The target is UPF0102 protein F8390_04805 from Corynebacterium.

Target sequence: MTRHQGDAGEAMAAEYLERQGYEIVQRNCVVQVEGFRAEIDIVARDPQAQQVVFVEVKFRATEADGAGVGAITPTKLRRMRRAAGVWLSLHRPAERCSPRVDVVDVGPWGIREHLKDVW

Starting minibinder sequence: MSEAEKLKEEYLELLEEELELVKDNEGFAKENKKSALEDLSEVSGDEEGLRELVNFMRGIIKAVKKKIAEEQ

All structures and binding outcomes here are computed, not measured, so experiments could tell a different story.

## Candidate 1

What does N32L+N55K do to the starting binder?

Predicted affinity rises, making this the current lead. The start has no reliable placement on the target. Now binder Lys55, in helix 3, grazes target Glu34 and Gly35, while binder Leu32, in helix 2, finds no lasting partner. Such sparse contacts leave the gain unexplained.

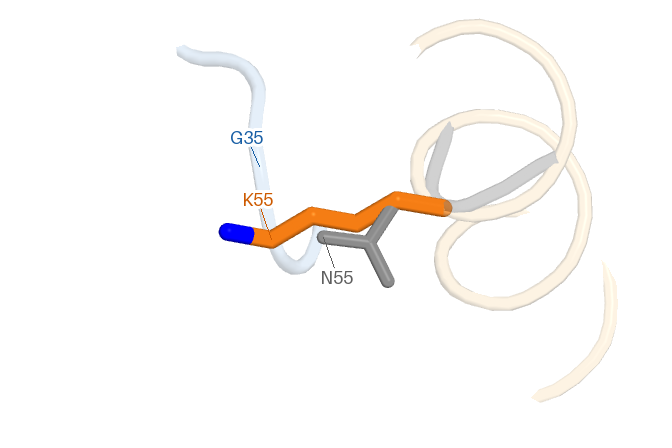
N55K beside target Gly35, with the old side chain gray, the new one orange and the target blue. Only one of the repeated predictions is pictured each time, with dashes for its possible hydrogen bonds; the text counts only contacts that most of the models share.

## Candidate 2

How does N25L+F28I+L53Y+K67Y fare?

Predicted affinity falls steeply, and no dependable binding position emerges. In the current lead, loop residues Asn25 and Phe28 hydrogen-bond to the target backbone around Cys97, while helix 3 residues Leu53 and Lys67 respectively brush target Arg82 and rest on Leu90. Leucine cannot make asparagine's side-chain hydrogen bonds, one possible cause among several.

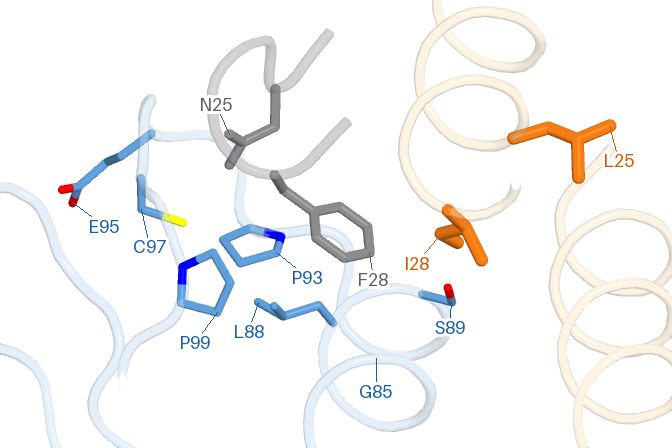
F28I+N25L overlaid on the earlier pose, near target Leu88, Glu95 and Cys97.

## Candidate 3

What follows from V22Y+N25S?

A large fall in predicted affinity, with no trustworthy placement. Serine may be too short to reach the backbone of target Glu95 and Cys97 as binder Asn25 does. Tyrosine may also crowd target Ser89 and Arg92, which Val22 in binder helix 1 only skims.

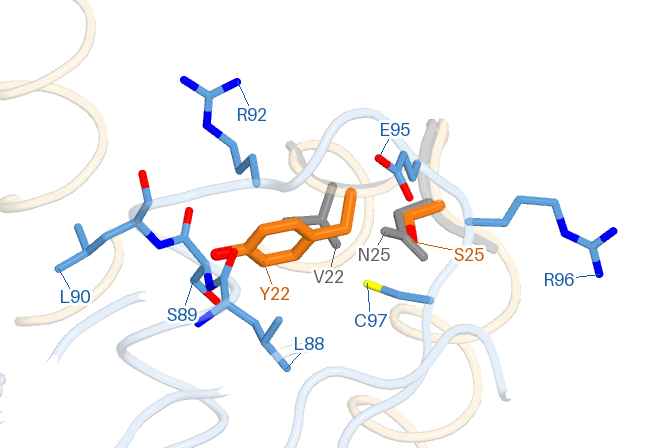
V22Y+N25S overlaid on the earlier pose, near target Ser89, Arg92 and Cys97.

## Candidate 4

Where does E42Y+K67W take the design?

Predicted affinity falls sharply, and the binding position becomes uncertain. Tyrosine lacks the charge that pairs Glu42 in binder helix 2 with target Arg78, and tryptophan adds bulk where binder Lys67 meets target Leu90. Either could be responsible.

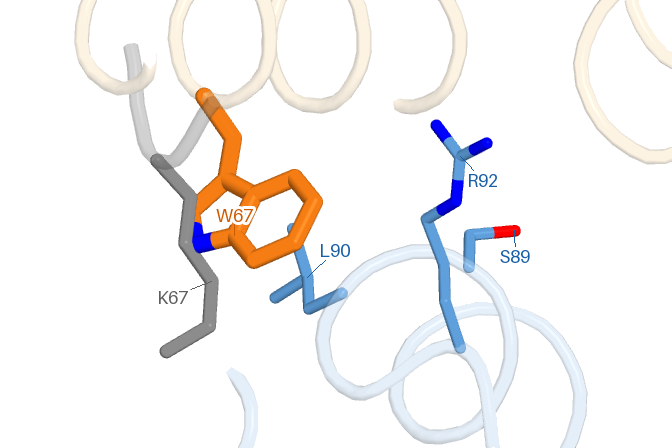
K67W near target Ser89, Leu90 and Arg92.

## Candidate 5

What is the effect of F28M+E31L?

Predicted affinity holds about level, so the current lead stays. Binder Phe28 lies against target Gly85, Leu88 and Ser89; methionine lies against Leu88, Arg92 and Pro93. Binder Leu31, in helix 2, keeps target Pro99 and adds Trp119. Lost hydrogen bonds to target Cys97 may offset the new packing.

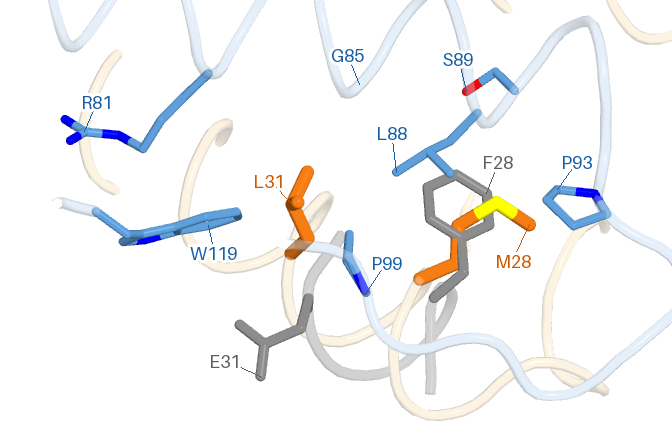
F28M+E31L near target Leu88, Pro93, Pro99 and Trp119.

## Candidate 6

How does E42Q+G59A+V64I+I68N compare?

It falls in predicted affinity and lacks a convincing placement. Neutral glutamine cannot keep binder Glu42's salt bridge to target Arg78. The helix 3 mutations also alter Gly59, near target Val33 and Glu34, and binder Val64 and Ile68, against target Ser89 and Arg92, so the cause is not isolated.

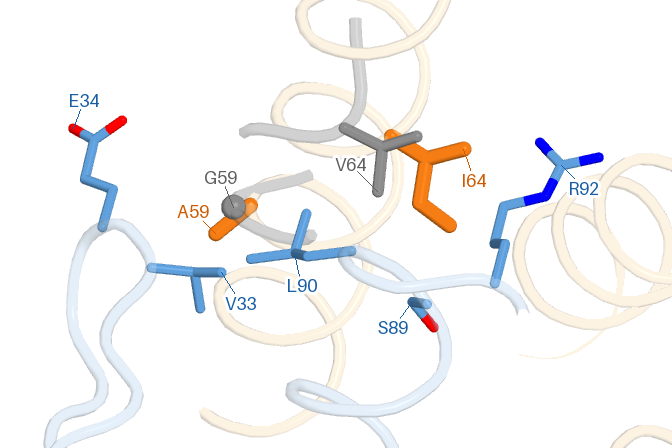
G59A+V64I near target Val33, Glu34 and Ser89.

## Candidate 7

What happens with E71Q alone?

Predicted affinity falls, leaving the binding position in doubt. Glu71, at the end of binder helix 3, forms a salt bridge with target Arg92. Glutamine is similar in size but neutral, which suggests that the charge matters.

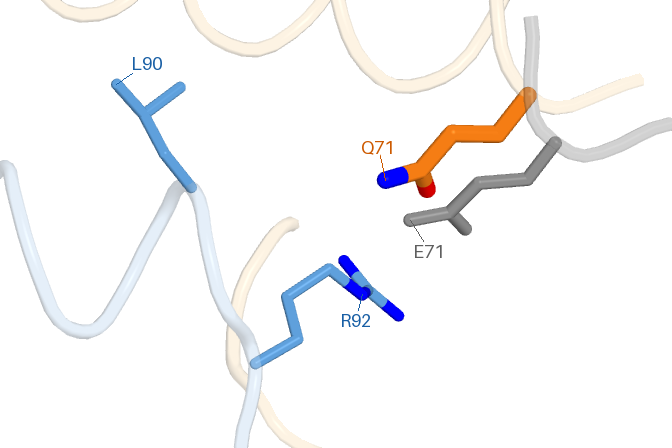
E71Q near target Leu90 and Arg92.

## Candidate 8

What does E31Q+L32I bring?

A rise in predicted affinity, and both mutations carry forward. Binder Gln31 keeps glutamate's contact with target Pro99 and adds Trp119, while binder Ile32 gains light contact with target Gly85, Leu88 and Ser89. Binder Val22 and Phe28 also gain packing, which may help outweigh a lost hydrogen bond to target Cys97.

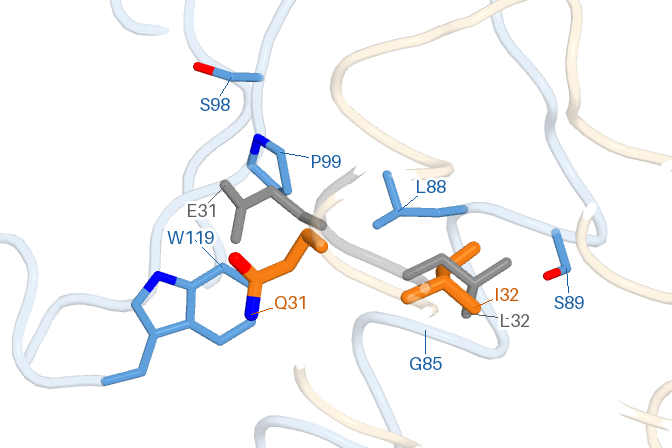
E31Q+L32I near target Leu88, Pro99 and Trp119.

## Candidate 9

How does the binder respond to F56E?

Its predicted affinity falls heavily. Phe56, in binder helix 3, nestles against target Val33, Phe36, Arg82 and Val86; glutamate retains only Phe36. In this pose, a charge probably suits the largely nonpolar patch less well than an aromatic ring.

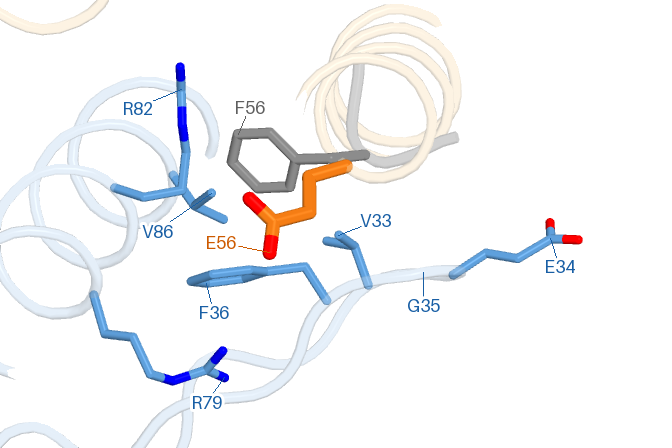
F56E near target Val33, Phe36, Arg82 and Val86.

## Candidate 10

What comes of E26G?

Predicted affinity rises greatly, and this becomes the current lead. Binder Glu26 only brushes target Arg96, and glycine only brushes Arg96 and Cys97, so local contacts explain little. Glycine may let the loop bend more favorably; elsewhere, binder Ile60 gains contact with target Val33.

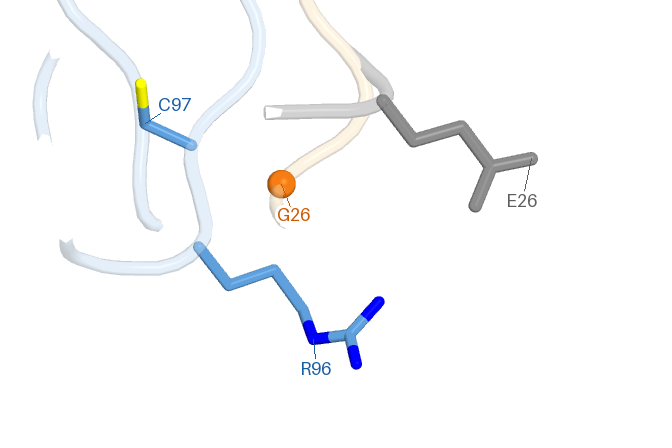
E26G near target Arg96 and Cys97, with the earlier binder overlaid on this candidate's pose.

## Candidate 11

And what of G27V, next along the loop?

Predicted affinity falls a long way. Binder Gly27 skims target Cys97, whereas valine presses against Ser98. The contacts do not explain the loss, though a branched side chain might strain the loop in this arrangement.

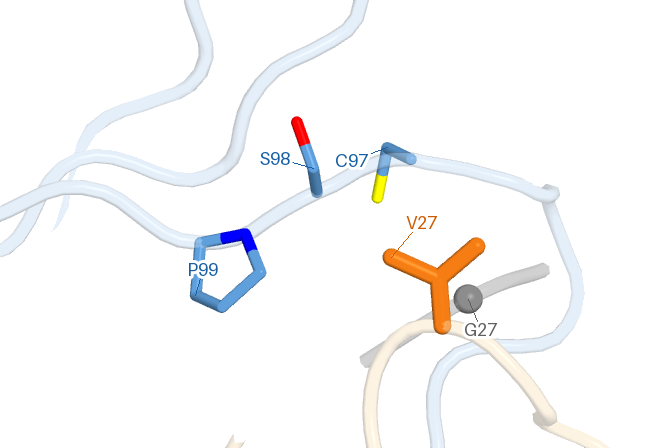
G27V near target Cys97, Ser98 and Pro99.

## Candidate 12

What results from G27V+F28E+S35D+F56E?

Predicted affinity rises, and the whole set enters the current lead. The binder shifts on the target. Its Asp35, in helix 2, rests on target Arg78 and forms a salt bridge with Arg81, which serine merely grazed. Binder Glu56 keeps target Phe36 and pairs with Arg79. Binder Val27 makes only light contacts, and Glu28 gives up phenylalanine's packing on target Leu88, Arg92, Pro93 and Pro99.

Meanwhile, binder Glu18 trades target Ser89 for Arg82, and binder Asn25 hydrogen-bonds to target Gly85 and Ser89. G27V and F56E each hurt alone, so their effects appear to depend on context. The shifted pose plausibly matches acids to the target's arginines, but no single mutation can take the credit.

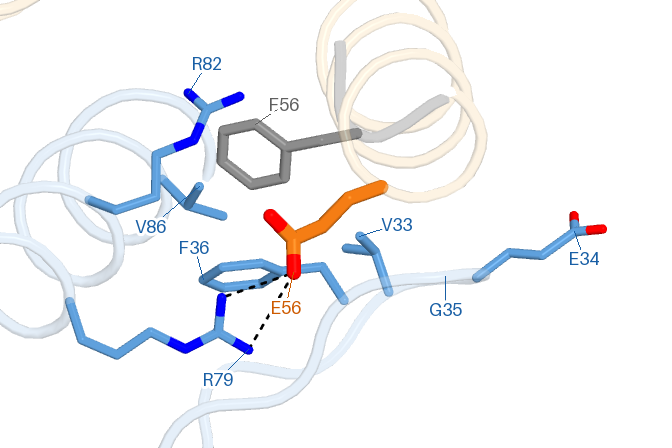
F56E near target Phe36, Arg79 and Arg82.

## Candidate 13

What does A36S do?

Predicted affinity falls. Neither side chain at this helix 2 position has a lasting target contact, yet binder Asn25 loses its hydrogen bonds to target Gly85 and Ser89. Serine favors helices less than alanine, so the effect may be indirect.

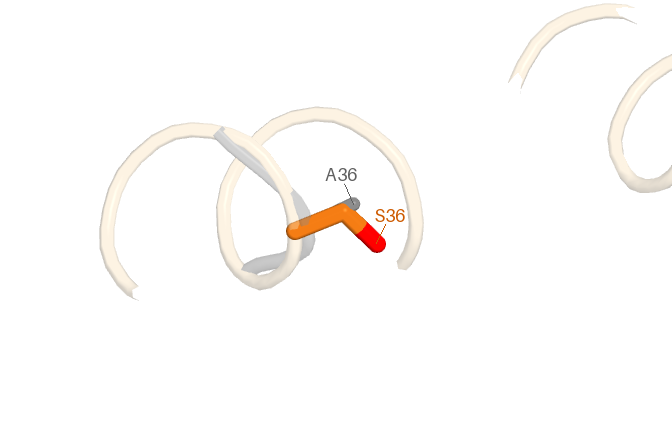
A36S, with no target residue close enough to draw.

## Candidate 14

How does L19G+N25Q turn out?

Here predicted affinity falls. Binder Asn25's hydrogen bonds give way to glutamine's faint contacts with target Leu88, Arg92, Arg96 and Cys97, perhaps because the longer side chain misplaces the amide. Binder position 19 has no stable target contact either way, but glycine could loosen helix 1.

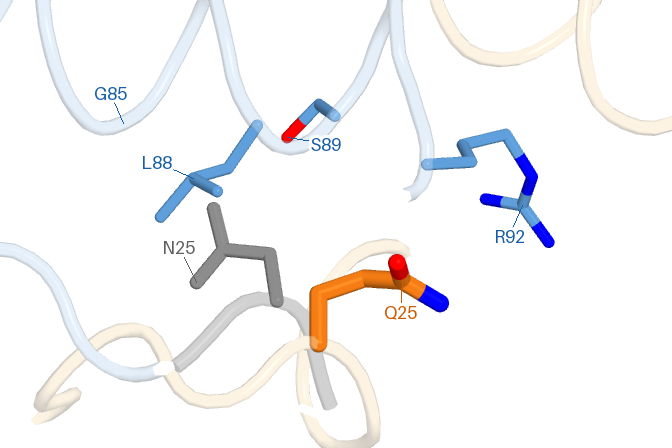
N25Q near target Gly85, Leu88, Ser89 and Arg92.

## Candidate 15

What changes with E18A?

The mutation brings a fall in predicted affinity. Alanine removes the salt bridge from binder helix 1 to target Arg82, and binder Asn25's hydrogen bonds also disappear. Binder Asp39 and Glu56 pair with that arginine instead, apparently without making up the loss.

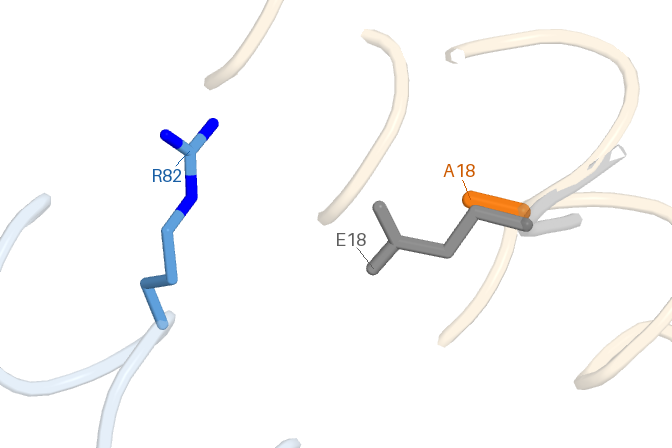
E18A near target Arg82.

## Candidate 16

Where does V22M leave the design?

Predicted affinity is essentially unchanged, and the current lead stands. Binder Val22 grazes target Ser89, while methionine rests on Val86, and binder Glu56 gains a salt bridge to target Arg82. Added contacts evidently need not bring a net gain.

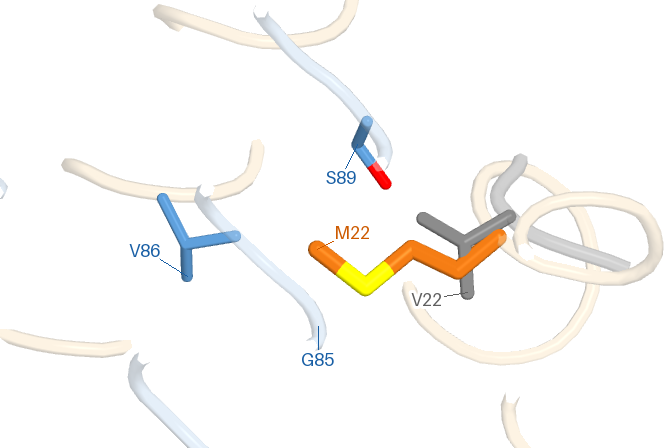
V22M near target Gly85, Val86 and Ser89.

## What the predictions favor

Candidate 12 is the best overall, with predicted affinity far above the start. It carries E26G+G27V+F28E+E31Q+N32I+S35D+N55K+F56E.

Final sequence: MSEAEKLKEEYLELLEEELELVKDNGVEAKQIKKDALEDLSEVSGDEEGLRELVKEMRGIIKAVKKKIAEEQ

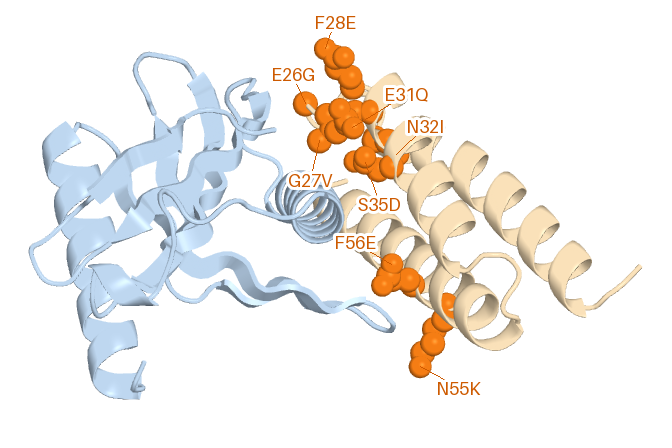
The final complex, with the target pale blue, the binder pale orange and side chains that differ from the start as orange spheres.

The predictions favor acidic side chains facing the target's arginines. Binder Glu38, Asp39 and Glu42 pair with target Arg78, while binder Glu18, Asp35, Glu56 and Glu71 pair with target Arg82, Arg81, Arg79 and Arg92, respectively. Binder Lys62 supplies the opposite charge for target Glu34.

Helix 3 adds nonpolar packing: binder Ile60 meets target Phe36 and Val86, and binder Ala63, Val64 and the long side chain of Lys67 meet target Val33, Ser89 and Leu90. In the binder loop, the predictions favor Gly26, along with Asn25 to hydrogen-bond to target Ser89 and the Gly85 backbone.

They disfavor removing the charge at binder positions 18 or 71 and placing serine at 36. Candidates replacing Asn25 or Glu42 also lose ground, though always alongside other mutations. Binder Val27 and Glu56 are best avoided as lone changes, being favored only within the combination that shifts the pose.